Mutating a nanobody against an archaeal elongation factor 1-beta

The target is elongation factor 1-beta from a Candidatus Bathyarchaeota archaeon, possibly a single domain of the protein. The binder is a nanobody (VHH), numbered sequentially along its chain rather than by an antibody scheme.

Target sequence: MKERLVMVQLKIFPENNEVNLEKLKRDITSVLPQTMNIKKIVEEDLAYGYKVLKAFITMPEETEGGTTKLEEIISSVSGVTQVDVELVWRYEF

Starting nanobody: QVQLVESGGGLVQAGGSLRLSCAASGSLASIKVIGWYRQAPGKQRELVAAILDAIVTMYADSVKGRFTLSRDNAKNTVYLQMNSLKPEDTAVYYCNVFDRGDYWGQGTQVTVSS

The predicted pose of the binder on its target:
Amino acid sequence: MKERLVMVQLKIFPENNEVNLEKLKRDITSVLPQTMNIKKIVEEDLAYGYKVLKAFITMPEETEGGTTKLEEIISSVSGVTQVDVELVWRYEF
Amino acid sequence: QVQLVESGGGLVQAGGSLRLSCAASGSLASIKVIGWYRQAPGKQRELVAAILDAIVTMYADSVKGRFTLSRDNAKNTVYLQMNSLKPEDTAVYYCNVFDRGDYWGQGTQVTVSS
């Protein structure tokens, strides 16, 4: 069965510059349901040792709640203070 | 609004190379997704390569290692370098940009002879 996917491009803000980003990436990965797949996470320097995560995550287009569901899941992770959805794009690979 | 014009298509022997260009009438600097699609006769359009947020470049499995997507912001142009071409790569290639809406070029024909 082939389902239609979207790519969600997110910016994920750690609480502070002391959050272990490698652990944060693993925690985010572990809380996602099987239908939501991380294609890439990169670190982006914002200021003076503070970094944010840019995440590229696929999910079914028909996901109940849309990107709000994904935002809620990631926001529940300890050490995350803010999640911004920057773009939703139909993933046709 | 963005207008896109593809060029660089043509006839090439298998194993050869072509470089496709996509010139934009507006600035590409803030565009979130830029990609190349292709459509062969009798087949559905497929996404071949995309660059996301100027950070992540992705390719279809069928072209990984052979095709390279790049951009030149000074010229408002995106390139698809296609190497080791195969007859299966024969298609019309379309440039696409997405930022709260789709913009497409007219397409450029690539024909790879065996």

The site spans several target strands and the C-terminal loop. It combines nonpolar and aromatic residues (M7, V42, F56, L87, W89, Y91, F93) with charged ones (K39, K40, K54, E86, E92). The starting nanobody meets it mainly through CDR2, helped by CDR1, CDR3 and the framework. All structures and changes in binding described here are computed, and none has been checked by measurement. Each mutant is made from, and compared with, the best design so far, called the incumbent.

Mutant 1. I55M changes a CDR2 isoleucine that packs against target V42. The modelled interaction gets weaker, and the starting design remains the incumbent. The mutant cannot be placed reliably on the target, so its contacts are unknown. A flexible methionine may fit here less well than a compact, branched side chain.

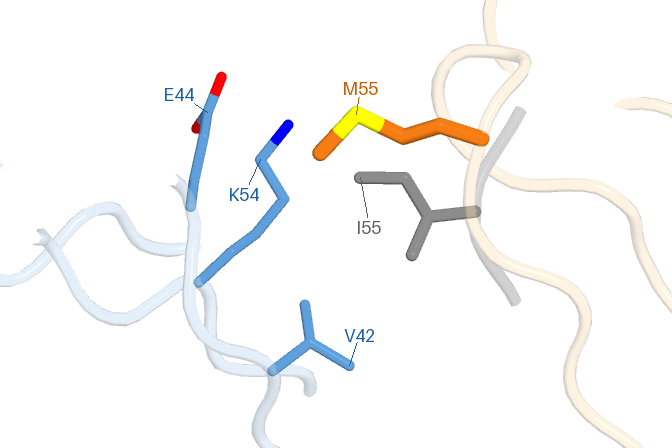
I55M near target V42, E44 and K54, with the old side chain in gray, the new one in orange and target residues in blue. Here and below, any dashes link polar atoms that lie close in one sampled model; a bond that most other predictions lack is treated as absent in the text.

Mutant 2. V56Q replaces a CDR2 valine lying against target K40 and F56. This mutant is predicted to bind much more weakly and is dropped. No dependable pose emerges. A polar amide is probably a poor partner for a phenyl ring and the hydrocarbon stem of a lysine.

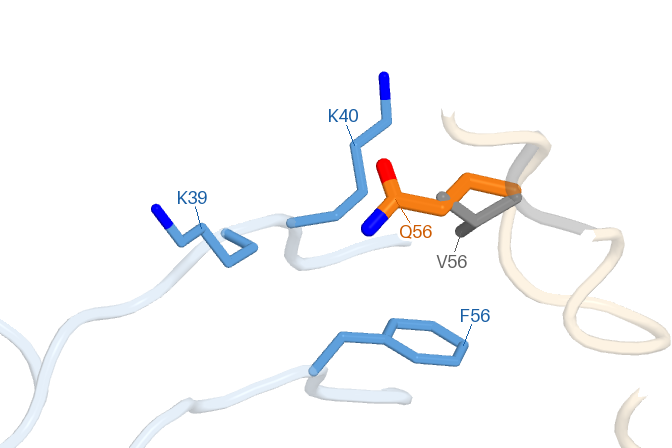
V56Q, laid onto the incumbent's pose, with target K39, K40 and F56.

Mutant 3. M58E alters a CDR2 methionine that touches target M7, K39, Y91 and F93. The modelled interaction gets much stronger, and this mutant becomes the incumbent. E58 gives up M7 but still packs against the other residues, adding a salt bridge to K39 and a hydrogen bond to Y91. Elsewhere, binder D53 meets target Q9 and binder I55 gains a backbone hydrogen bond to target K40, while binder R45 loses its salt bridge to target E92. Glutamate likely suits this spot because its stem preserves packing while its carboxylate finds polar partners.

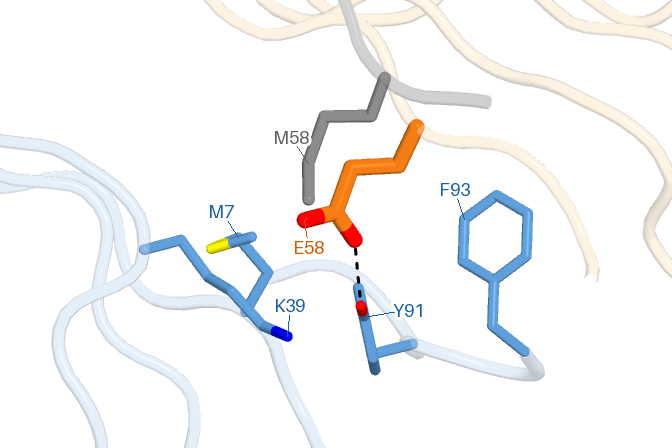
M58E with target M7, K39, Y91 and F93.

Mutant 4. K32Y+L52I changes a CDR1 lysine resting on target L87 and a CDR2 leucine that contacts target M7, F56 and W89. The pair is predicted to bind more tightly, so both mutations join M58E in the incumbent. Y32 makes no lasting target contact, and I52 keeps the leucine's partners. Binder D53 leaves target F56, and the E58 salt bridge to K39 disappears. These contacts do not explain the gain, and neither mutation can be credited alone.

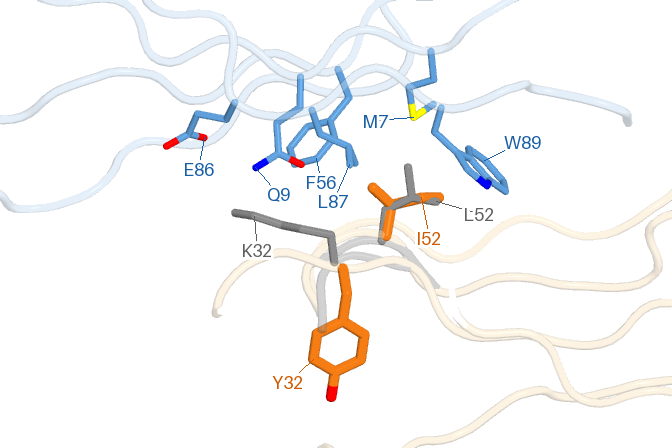
L52I and K32Y with target M7, Q9, F56, E86, L87 and W89.

Mutant 5. A50L+Y59T alters two CDR2 residues: the alanine sits against target W89 and F93, and the tyrosine only grazes F93. The result is far inferior by the score and is set aside. L50 additionally reaches target Y91, T59 still grazes F93, and the E58 salt bridge returns, but binder I52 loses target W89. The bulkier leucine may crowd its neighbour away from the tryptophan, though Y59T could also contribute.

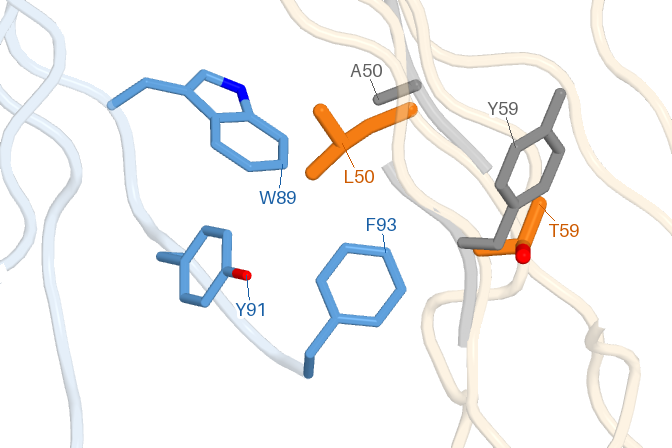
A50L and Y59T with target W89, Y91 and F93.

Mutant 6. I52P+V56A replaces the isoleucine on target M7, F56 and W89 and the valine on target K40 and F56. A much weaker binder is expected, and the incumbent stands. P52 merely brushes target Q9, A56 keeps only F56, and binder D53 loses its hydrogen bond to Q9. Reduced nonpolar packing is a likely cause, and proline may also distort CDR2.

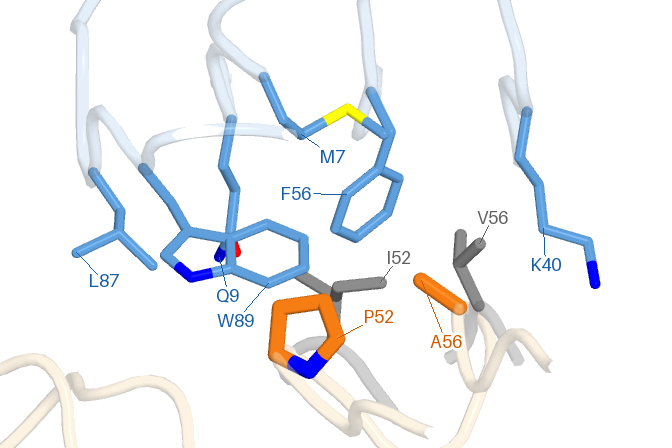
I52P and V56A with target M7, Q9, K40, F56, L87 and W89.

Mutant 7. V33Y+V56L enlarges the CDR1 valine touching target W89 and the CDR2 valine touching target K40 and F56. The modelled interaction gets much weaker, so neither mutation is kept. Both new residues retain the old partners, and L56 adds target K39. However, binder I31 loses target E86 and L87, and binder L47 loses W89. The extra bulk may shift the nanobody, trading established contacts for less useful ones.

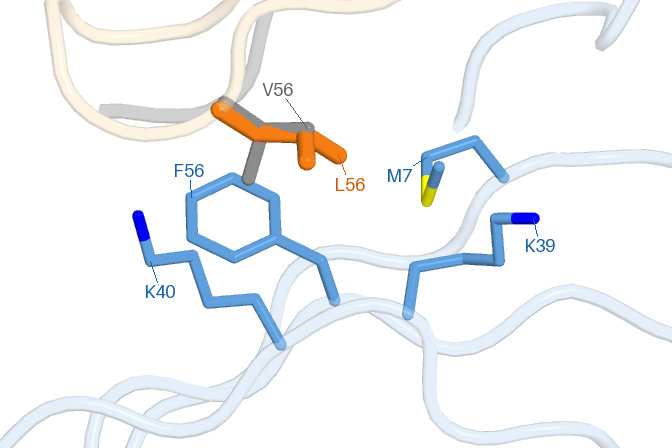
V56L with target M7, K39, K40 and F56.

Mutant 8. V33I+F98V changes the valine on target W89 and the CDR3 phenylalanine on target L87 and W89. Predicted binding is far weaker, and the incumbent stays. The complex has no trustworthy pose. Losing the broad aromatic ring is a plausible cause, but it cannot be separated from the change at position 33.

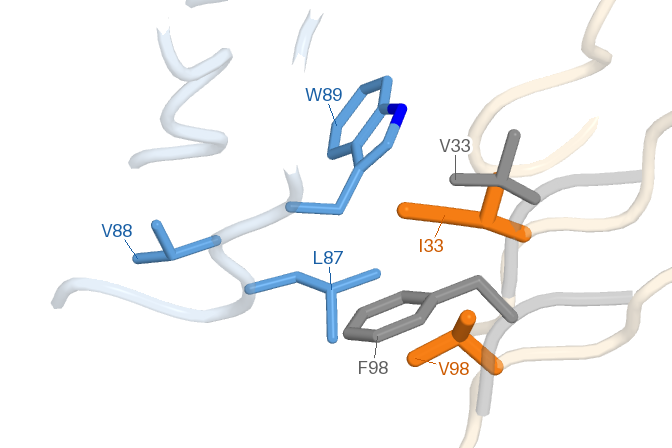
V33I and F98V with target L87, V88 and W89.

Mutant 9. F98Y adds a hydroxyl to the ring that lies against target L87 and W89. The modelled interaction is essentially unchanged, and the incumbent keeps F98. Y98 preserves the packing and forms a hydrogen bond to the backbone of target V88. That bond may only repay the cost of taking the hydroxyl out of water.

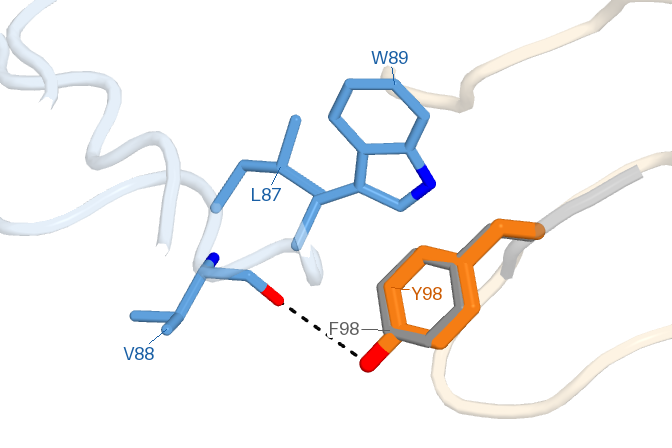
F98Y with target L87, V88 and W89.

Mutant 10. I31R+Y59M replaces a CDR1 isoleucine packed against target E86 and L87, along with the tyrosine at the edge of target F93. The mutant is expected to be a much weaker binder and is discarded. R31 forms a salt bridge with E86 but loses L87, and M59 has no stable target contact. An exposed ion pair may be poor compensation for nonpolar packing, although the loss of Y59 could matter too.

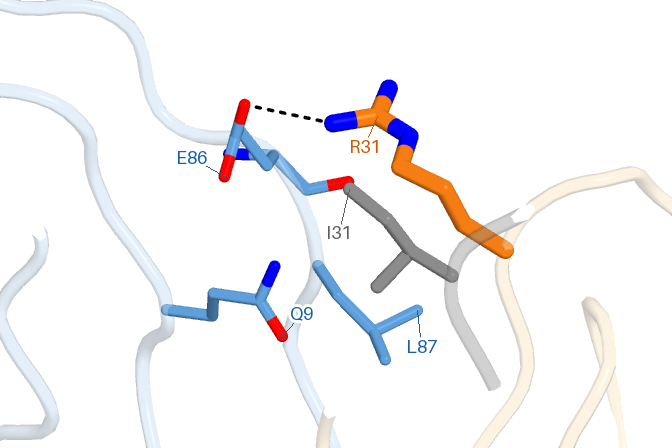
I31R with target Q9, E86 and L87.

Mutant 11. I52M puts an unbranched side chain in place of the isoleucine that touches target M7, F56 and W89. It is inferior by the score, so I52 stays. M52 holds M7 and F56 but misses W89, and the return of the E58 salt bridge does not make up the difference. A branched side chain seems better shaped to reach the tryptophan as well.

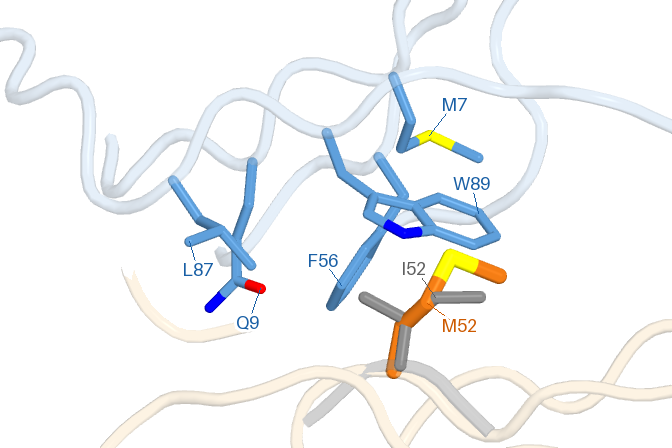
I52M with target M7, Q9, F56, L87 and W89.

Mutant 12. F98L swaps the ring on target L87 and W89 for an aliphatic side chain. The mutant is predicted to bind far more weakly and is not carried forward. L98 reaches only W89, while binder A50 loses W89 and binder D53 loses target Q9. Together with the neutral F98Y, this suggests that an aromatic ring is needed to span L87 and W89.

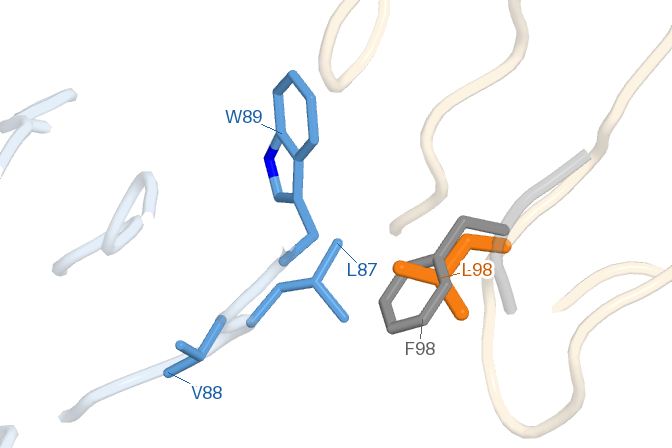
F98L with target L87, V88 and W89.

Mutant 13. D53E+V56A lengthens a CDR2 aspartate and trims the valine on target K40 and F56. The aspartate hydrogen-bonds to target Q9 and forms a salt bridge with target K54, close to the like charge of target E86. The modelled interaction gets much weaker, leaving the incumbent in place. No reliable pose is found. The longer acid might overshoot its partners, but V56A could equally be responsible.

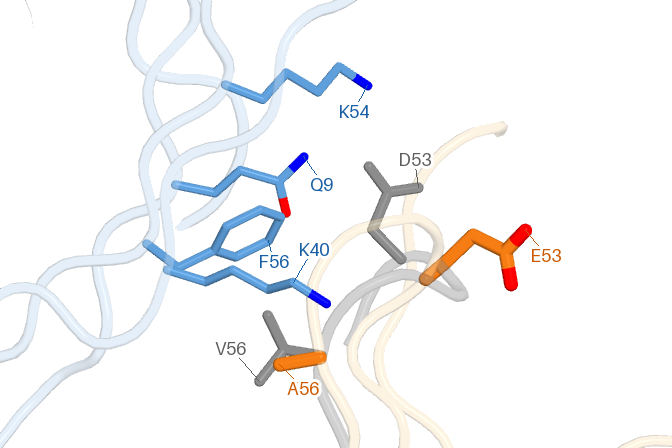
D53E and V56A, laid onto the incumbent's pose, with target Q9, K40, K54 and F56.

Mutant 14. I55L+F98I changes the isoleucine that packs on target V42 and F56, with a backbone hydrogen bond to target K40, and the phenylalanine on target L87 and W89. By the score it is far inferior, and it is dropped. L55 keeps the hydrogen bond and F56 but loses V42. I98 loses L87, and binder L47 and A50 both lose W89. The resemblance to F98L points to the missing ring, though I55L may add to the loss.

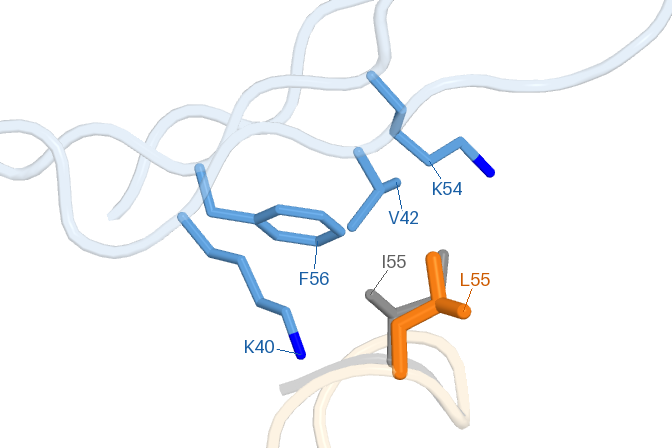
I55L with target K40, V42, K54 and F56.

Mutant 15. I52R introduces a positive charge where isoleucine meets target M7, F56 and W89. A far weaker binder is expected, and the incumbent holds. The mutant has no credible pose, probably because a long, charged side chain is costly to bury in this nonpolar patch.

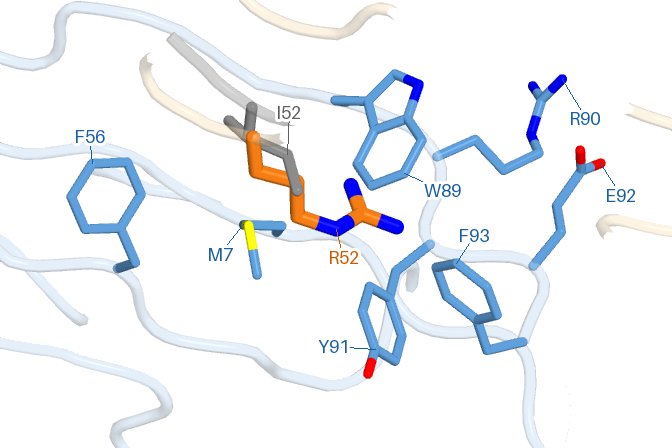
I52R, laid onto the incumbent's pose, with target M7, F56, W89 and residues R90 to F93.

Mutant 16. I52V shortens the same isoleucine, on target M7, F56 and W89, by one carbon. Predicted binding stays about level, so I52 is retained. V52 keeps the same partners, which suggests that a branched, nonpolar shape matters more here than exact size.

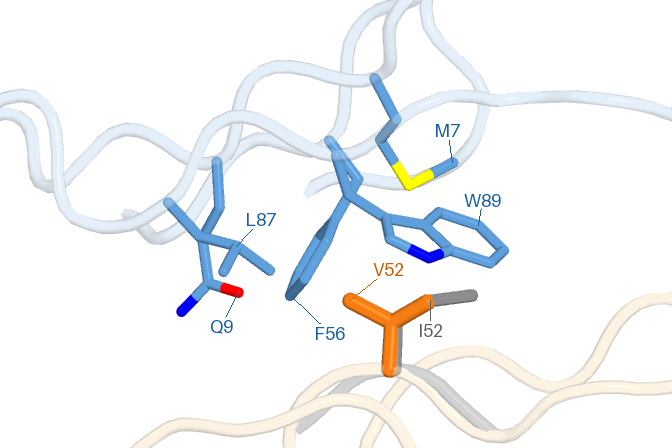
I52V with target M7, Q9, F56, L87 and W89.

The best design overall is mutant 4, which carries K32Y+L52I+M58E. It is predicted to bind much more tightly than the starting nanobody, and its interface is modelled with confidence.

Final nanobody: QVQLVESGGGLVQAGGSLRLSCAASGSLASIYVIGWYRQAPGKQRELVAAIIDAIVTEYADSVKGRFTLSRDNAKNTVYLQMNSLKPEDTAVYYCNVFDRGDYWGQGTQVTVSS

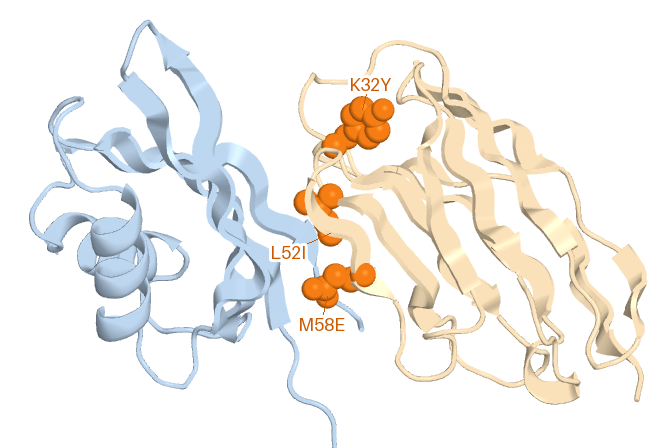
The final complex, with the target in pale blue, the binder in pale orange and the side chains that differ from the start as orange spheres.

For this target, the predictions favor close nonpolar packing around M7, F56, L87 and W89, with polar partners alongside. Binder position 52 does best with a branched aliphatic residue such as isoleucine or valine, and position 98 with phenylalanine or tyrosine. Binder I55 and V56 cover target V42, F56 and K40, and no replacement tried improves on them. Glutamate at binder position 58, beside target K39, Y91 and F93, gives the clearest predicted gain, although the final design retains its hydrogen bond to Y91 and not its salt bridge.

The predictions also favor keeping binder I31, V33, A50, D53 and Y59, with less certainty because these change only in pairs. Binder Y37 and L47 contact the target's C-terminal end but are untested. The changes to avoid are methionine at 52 or 55, arginine at 52, glutamine at 56, loss of the ring at 98, and probably proline at 52 or extra bulk at 33 and 50. A new salt bridge or hydrogen bond does not by itself ensure tighter predicted binding, especially when nonpolar packing is lost.